The target is a DUF6894 family protein from Brevundimonas.

Target sequence: MPRYFFRLRDGEVIRDEDGEDLADNDAACAVALEVFTETIPSRRETLMGGGDYEVMVTNADNGQVYSVTAQGRRF

Starting antibody Fv, with VH and VL each numbered sequentially: VH: EVQLVQSGAEVKKPGESLKISCQAFGYIFSLHKLEWIRQMPGQGLEWIGLIRPIFGNINYNENFKGQATLSADKSSSTAYLQWSSLKASDTAMYFCARVSSFLENGKIDIYWGQGTMVTVSS VL: DVVMTQTPLSLPVTPGEPASISCTSGQSLLHSNGNTYLHWYLQKPGQSPKLLIYKVSNRASGVPDRFSGSGSGTDFTLKISRVEAEDVGVYFCSQKGRNSQTFGQGTKLEIK

The predicted pose of the binder on its target:
Amino acid sequence: MPRYFFRLRDGEVIRDEDGEDLADNDAACAVALEVFTETIPSRRETLMGGGDYEVMVTNADNGQVYSVTAQGRRF
Amino acid sequence: EVQLVQSGAEVKKPGESLKISCQAFGYIFSLHKLEWIRQMPGQGLEWIGLIRPIFGNINYNENFKGQATLSADKSSSTAYLQWSSLKASDTAMYFCARVSSFLENGKIDIYWGQGTMVTVSS
Amino acid sequence: DVVMTQTPLSLPVTPGEPASISCTSGQSLLHSNGNTYLHWYLQKPGQSPKLLIYKVSNRASGVPDRFSGSGSGTDFTLKISRVEAEDVGVYFCSQKGRNSQTFGQGTKLEIK
């Protein structure tokens, strides 16, 4: 199975050092969305303050596979 | 704070089955690997396997395939170890452990439950 | 499975003296990403194991600086610069793979 690595960016970058063996890129995208969904509540301060939050997936060759981003804006 | 609370000690007879629990507190249960390790009396540590609750995927130590079954219930933040057809040689302290995920600033931290003593005797 | 071998298995030490524990692996632990997932644990009497050193040389939170780790490839060492009474217990090295983990046999450190 191909190996994928997840990164979270919330001002600072947090990297997945273990990675995950997943069937394909579509599986990796689904994982990134699940991680994103489960971690949004803990990013409330960043998003309410106008910062952005990103979950990104790379393959074993450090090639980008998928990225999902949220940003809160106040008017 | 991160805490893993395991079910209480058990006394079993050979051939009986086991189901022990590990309830997680203080972190997002679904996003972290949870491992099971046992320690036979006076001996070292044996890795049993791991589960990733977000996917439900499991990896077993080859020596325990067909005996150990791992599961997780995300709604209760609880992992389970089931063991079929216990033998006297399965007498051990059984630990669950949470391995830090990338969500925690890239640090590696590992939190262990208090252990569940399982005694298998005739 | 990657075999992990610790020496010595029993380590009696006089308080205040240094101690050293060796851990060797049956194959290189250097991963293609440049990391080496070699960890050290301490299990104090009557307690669960606790992480001491991660990725060869990084001290876990709350671990005193008298503990240090070193090594590469297949050969790794845990050192205690001055042993204290609270350091008594069994020390384990481990390697973590993607979907696996193996432990050394353990080294029992005792005050003599």

Every structure and effect described here is a computed prediction, unconfirmed by experiment.

Does the VL N99K variant still hold onto the target as well as before?

Result: Yes, it is predicted to hold on about as well. VL Asn99, in CDR-L3, only grazes the target's Asp21, while the longer, positively charged lysine forms a salt bridge with it. The pairing may gain little because charged groups give up favorable contact with water in order to meet. The starting design remains the best design so far.

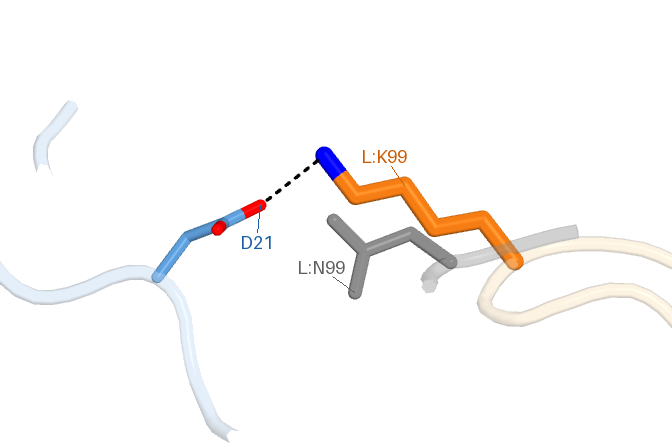
VL N99K beside target Asp21, with the old side chain in gray, the new one in orange and the target residue in blue. These views use one predicted model apiece and draw its polar contacts as dashes; the text counts only contacts that most of the models share.

What is VH I108M likely to do to binding?

Result: Likely nothing, according to the prediction. Neither isoleucine nor methionine at this CDR-H3 position keeps a steady contact with the target, which may be why the swap matters so little. Elsewhere, VL Arg98 gains packing against target Asp18, and VH Phe102 loses contact with target Val35. The swap is not kept.

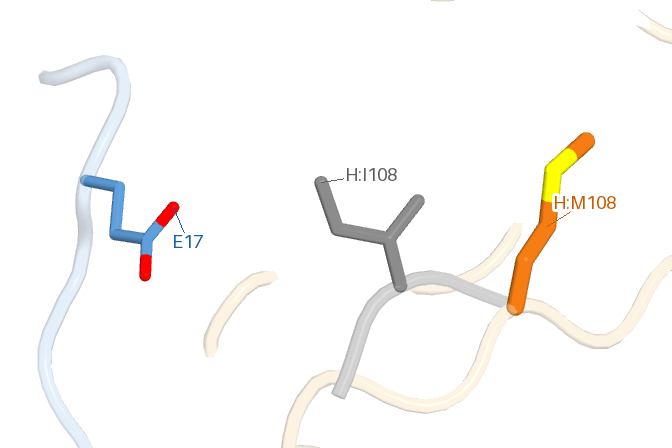
VH I108M, shown with target Glu17.

What happens to binding if VH S30R is introduced?

Result: Predicted binding decreases. VH Ser30, in CDR-H1, lightly touches the target's Glu38, so an arginine might look like a natural charge partner. However, the variant cannot be placed on the target with confidence, leaving no reliable contacts to explain the loss. Serine stays.

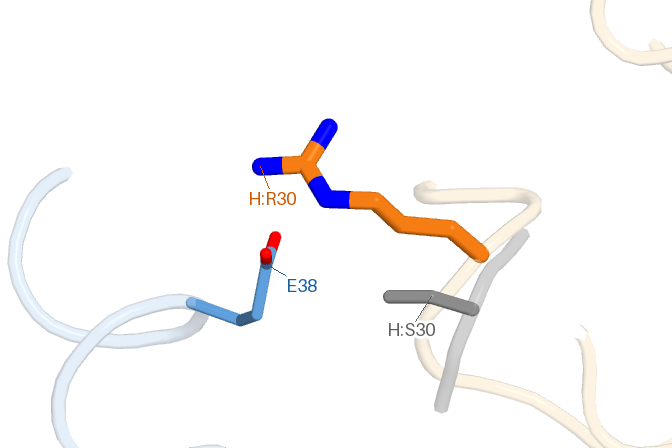
VH S30R and target Glu38, with the variant laid onto the earlier design's pose.

Is there any binding penalty from VH F55W?

Result: None is predicted, and no bonus either. VH Phe55, in CDR-H2, lies against the target's Glu20 and Val31. The larger tryptophan ring keeps those contacts and also reaches target Leu22, while VH Phe102 loses its contact with target Val35. The site seems to accept either aromatic ring without rewarding extra size, and phenylalanine is retained.

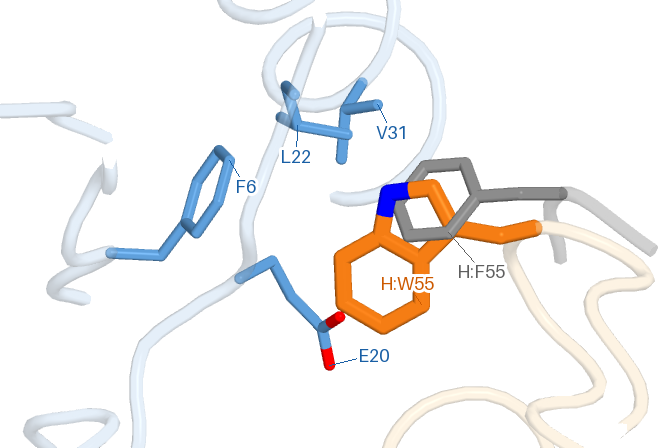
VH F55W among target Phe6, Glu20, Leu22 and Val31.

Is the VH N57R variant a poorer binder of the target than the best design so far?

Result: No, it is predicted to be a far better binder. VH Asn57, in CDR-H2, has no lasting contact with the target, whereas arginine lies against the target's Glu20 and forms a salt bridge with it. That glutamate belongs to a strongly acidic loop, so the added reach and positive charge probably suit this spot.

Other contacts change too. VH Arg52 gains a salt bridge to target Asp16, VH Ile28 meets target Thr39, and VH Phe55 meets target Phe6. Meanwhile, VH Phe102 lets go of target Val35 and VH Leu103 of target Leu8. The benefit may come partly from this wider adjustment. N57R is carried forward.

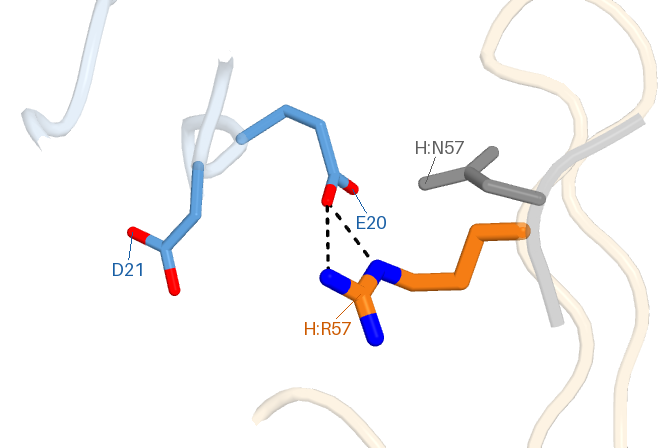
VH N57R with target Glu20 and Asp21.

Does the VH G106R variant still hold onto the target as well as before?

Result: No, it is predicted to hold on far less well. VH Gly106, in CDR-H3, brushes the target's Glu17, but the arginine forms no salt bridge there and only skims target Ile14. VH Ile28 loses its packing against target Thr39, as does VH Leu103 against target Glu17.

VH Arg57 gains a hydrogen bond to the backbone of target Asp21, and VH Glu104 no longer sits near the like-charged target Glu12, but these changes evidently do not compensate. A bulky side chain may disturb a loop shape that glycine allows. The swap is dropped.

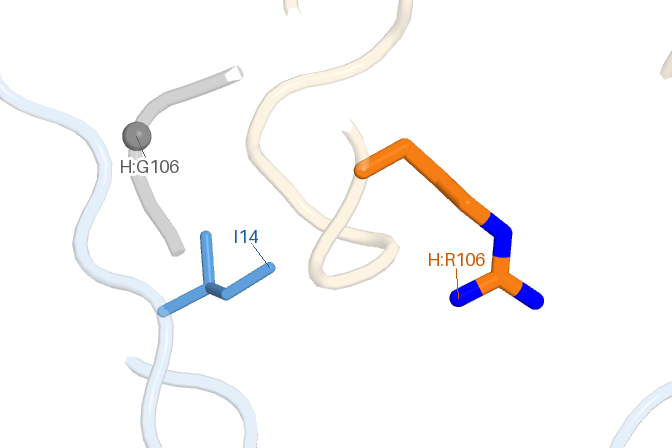
VH G106R and target Ile14, with the old binder laid onto the new pose.

What is VH S101D likely to do to binding?

Result: It is predicted to diminish it. VH Ser101, in CDR-H3, makes glancing contact with the target's Arg15, Asp16 and Glu17. Aspartate puts a negative charge close to target Asp18. Although VH Arg52 and VH Arg57 gain salt bridges to that same residue, repulsion from the acidic loop plausibly outweighs them. The neutral serine stays.

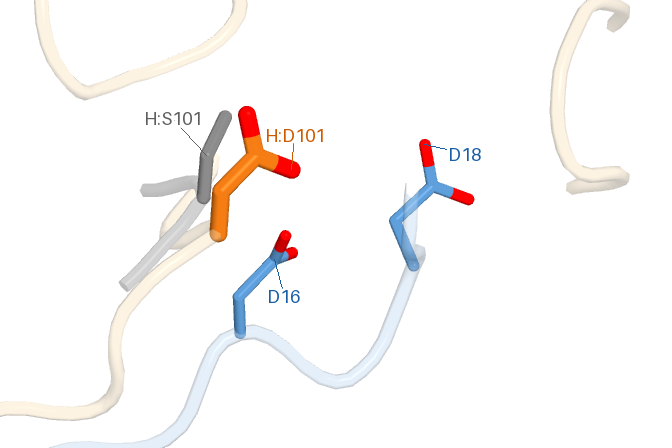
VH S101D with target Asp16 and Asp18.

If VH R52M is introduced, what happens to binding?

Result: Predicted binding decreases sharply. VH Arg52, in CDR-H2, forms salt bridges with the target's Asp16 and Glu20, while methionine finds no steady partner and the binder shifts on the target. VH Lys33 loses its salt bridge to target Asp18, and VH Phe102 leaves target Leu8. VH Leu103 picks up contact with that leucine but loses its backbone hydrogen bond to target Arg15.

The spread of these losses suggests that a flexible, uncharged methionine fails to support the surrounding interface. The swap is not kept.

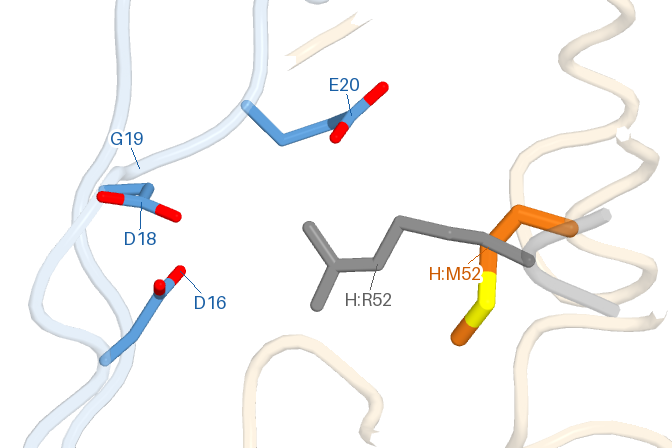
VH R52M with target Asp16, Asp18, Gly19 and Glu20.

Does VH L103H carry any binding penalty?

Result: None in the prediction, and no bonus either. At this CDR-H3 position, leucine and histidine alike rest against the target's Glu17 and make a backbone-to-backbone hydrogen bond with target Arg15. That bond uses no side-chain atoms, and the unchanged contacts fit the unchanged outcome. Histidine is not adopted.

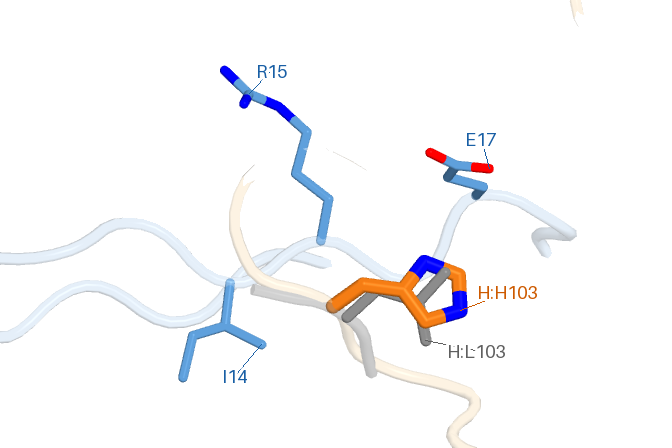
VH L103H with target Ile14, Arg15 and Glu17.

Is the VH L103T variant a poorer binder than the best design so far?

Result: No, it is predicted to be a better binder. Threonine keeps the backbone hydrogen bond to the target's Arg15 and gives up leucine's packing against target Glu17, so the contacts alone do not explain the gain. Unlike leucine and histidine, threonine is small and branches close to the backbone, which may favor the extended shape needed to pair with a target strand. L103T is carried forward alongside N57R.

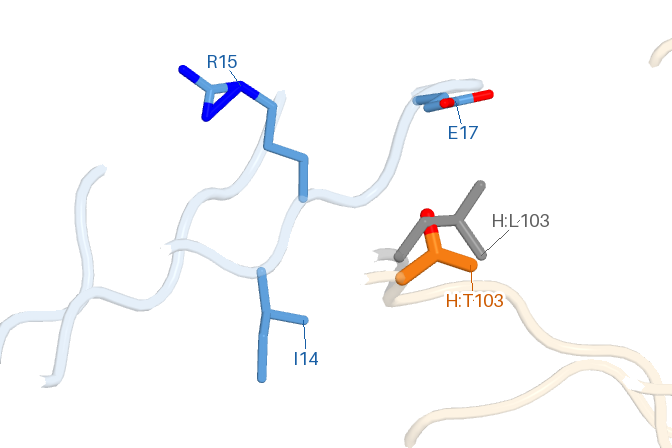
VH L103T with target Ile14, Arg15 and Glu17.

Does the VL R98G variant hold onto the target as well as the best design so far?

Result: No, its predicted hold is far weaker. VL Arg98, in CDR-L3, lies against the target's Arg3 despite their shared positive charge. Glycine removes the repulsion but also all steady contact at this position. Farther away, VH Ile28 loses packing with target Glu38, and VH Glu104 with target Glu12. The missing side chain, or a floppier loop, may cost more than the charge relief gains. Arginine stays.

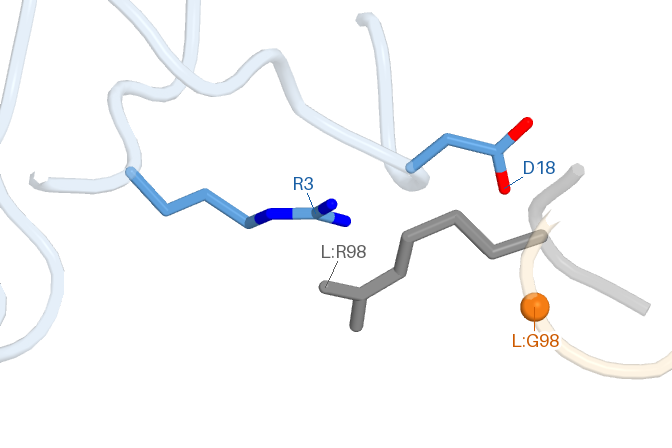
VL R98G with target Arg3 and Asp18.

What is VH E104K likely to do to binding?

Result: Likely nothing, as predicted binding is about the same. VH Glu104, in CDR-H3, rests against the target's Glu12, bringing negative charges together. Lysine keeps the packing and turns the mismatch into a salt bridge. The contacts do not explain why this brings no gain, though water may screen the charges here. The swap is left out.

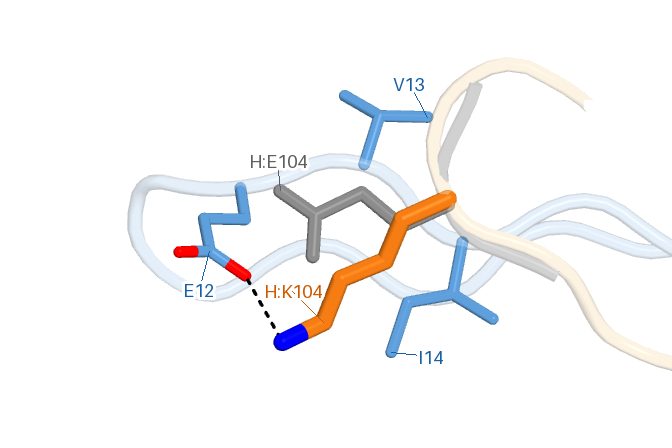
VH E104K with target Glu12, Val13 and Ile14.

What happens to binding when VH I54Y is introduced?

Result: Predicted binding falls steeply. VH Ile54, in CDR-H2, sits against Glu34 and Val35 on the target's helix. Tyrosine keeps contact with target Val35 but trades Glu34 for Val31. In addition, VH Leu31 gains contact with target Thr39, and VH Glu104 loses its packing with target Glu12. The compact isoleucine probably fits this helical surface better than a long ring with a polar tip, and it is retained.

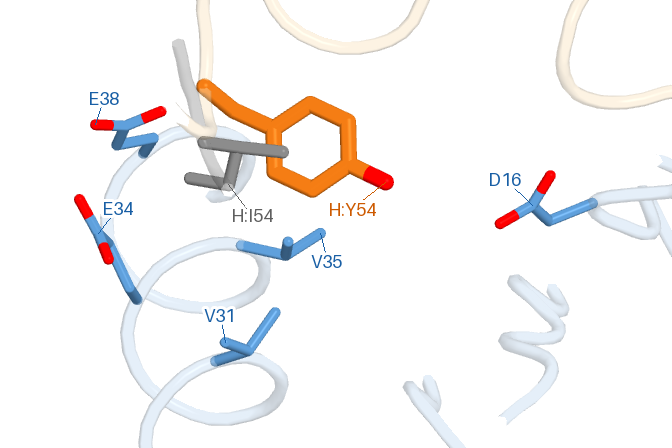
VH I54Y with target Asp16, Val31, Glu34, Val35 and Glu38.

Is there any binding penalty from VH L31T?

Result: Yes, a large penalty is predicted. VH Leu31, in CDR-H1, makes a hydrophobic contact with Val35 on the target's helix. With threonine, no dependable binding arrangement emerges, so the new contacts are unknown. A shorter, more polar side chain may be unable to cover that valine. Leucine stays.

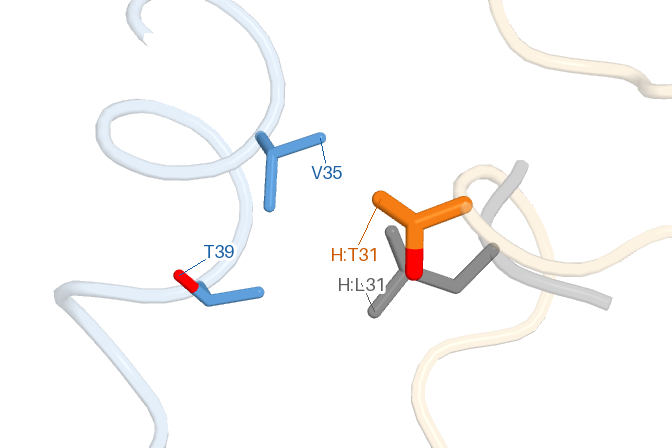
VH L31T with target Val35 and Thr39.

Is the VH G106M variant a poorer binder than the best design so far?

Result: Yes, it is predicted to be a poorer binder. Methionine packs against the target's Glu17, which VH Gly106 only brushes, while nearby VH Glu104 loses its packing with target Glu12. Since arginine also does harm here, the trouble is probably added bulk or the loss of glycine's backbone freedom in CDR-H3. Glycine is kept.

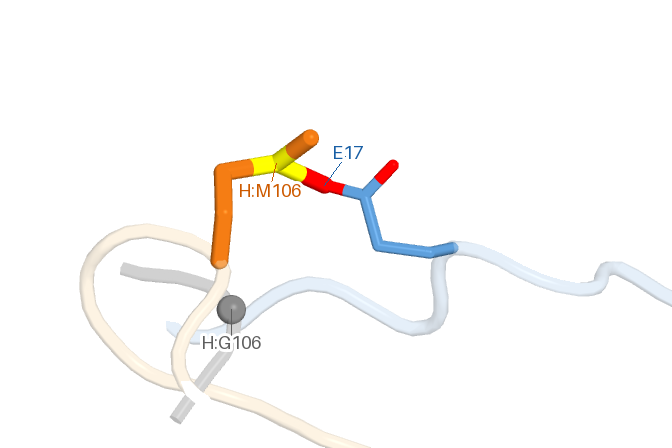
VH G106M with target Glu17.

Does the VL R98E variant still hold onto the target as well as before?

Result: Yes, about as well in the prediction. Glutamate replaces the like-charge contact between VL Arg98 and the target's Arg3 with a salt bridge. Opposite charges fare alike at this position while glycine fares much worse, which suggests that having a substantial side chain matters more than the sign of its charge. The swap is not carried forward.

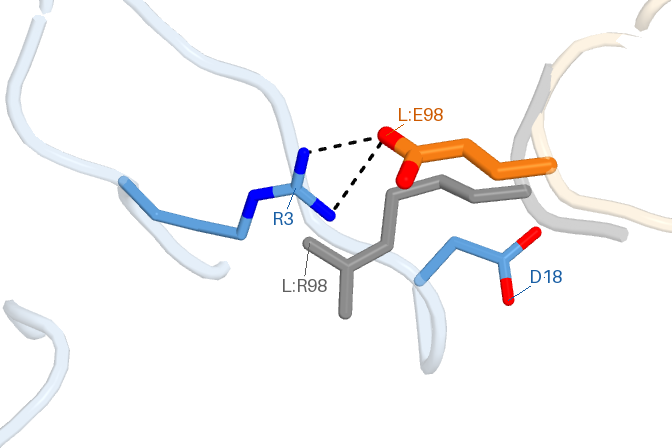
VL R98E with target Arg3 and Asp18.

What is VH R52F likely to do to binding?

Result: It is predicted to enhance it. VH Arg52 forms salt bridges with the target's Asp16 and Glu20 and a hydrogen bond to the backbone of target Gly19. Phenylalanine gives these up and only grazes target Glu20, so direct contacts do not account for the improvement.

A positive charge is evidently not essential here. One possibility is that a rigid, flat ring supports the neighboring CDR-H2 residues in a way that methionine cannot, although the methionine variant also lacks L103T. R52F is kept.

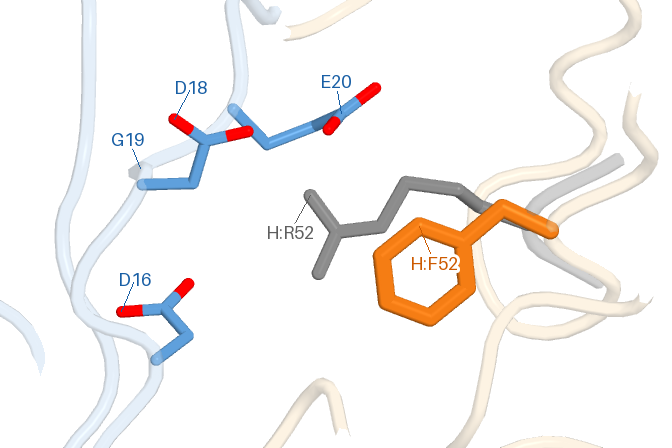
VH R52F with target Asp16, Asp18, Gly19 and Glu20.

The best design overall combines VH R52F, N57R and L103T with an unchanged VL. It is predicted to bind far better than the starting design, and its interface is modelled with confidence.

Final sequence: VH: EVQLVQSGAEVKKPGESLKISCQAFGYIFSLHKLEWIRQMPGQGLEWIGLIFPIFGRINYNENFKGQATLSADKSSSTAYLQWSSLKASDTAMYFCARVSSFTENGKIDIYWGQGTMVTVSS VL: DVVMTQTPLSLPVTPGEPASISCTSGQSLLHSNGNTYLHWYLQKPGQSPKLLIYKVSNRASGVPDRFSGSGSGTDFTLKISRVEAEDVGVYFCSQKGRNSQTFGQGTKLEIK

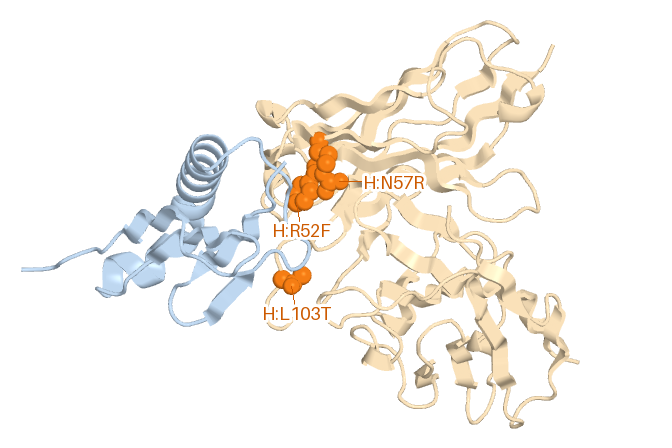
The whole final complex, with the target in pale blue, the binder in pale orange and the side chains changed by VH R52F, N57R and L103T as orange spheres.

Against this target, the predictions favor hydrophobic side chains on the helix and neighboring strand. Aliphatic VH Leu31 and Ile54 cover target Val35, and VH Ile28 lies against target Glu38 and Thr39. An aromatic ring at VH position 55, either phenylalanine or tryptophan, meets target Val31, while VH Phe102 rests on target Phe6 and Leu8.

Along the target's acidic loop, they favor well-placed positive charges, most clearly VH Arg57 at target Glu20. VH Lys33 and VL Lys55 pair with target Asp18 and Glu17, respectively, though no swap tests them. Among the residues tried, phenylalanine does best at VH position 52 and threonine at VH position 103, whose backbone pairs with target Arg15. VH position 106 does best as glycine, and VL position 98 with a long side chain of either charge.

The changes to avoid are a negative charge at VH position 101, bulk at VH position 106, arginine at VH position 30, threonine at VH position 31, methionine at VH position 52, tyrosine at VH position 54 and glycine at VL position 98. A new salt bridge is not enough by itself: those to the target's Arg3, Glu12 and Asp21 leave predicted binding about where it was.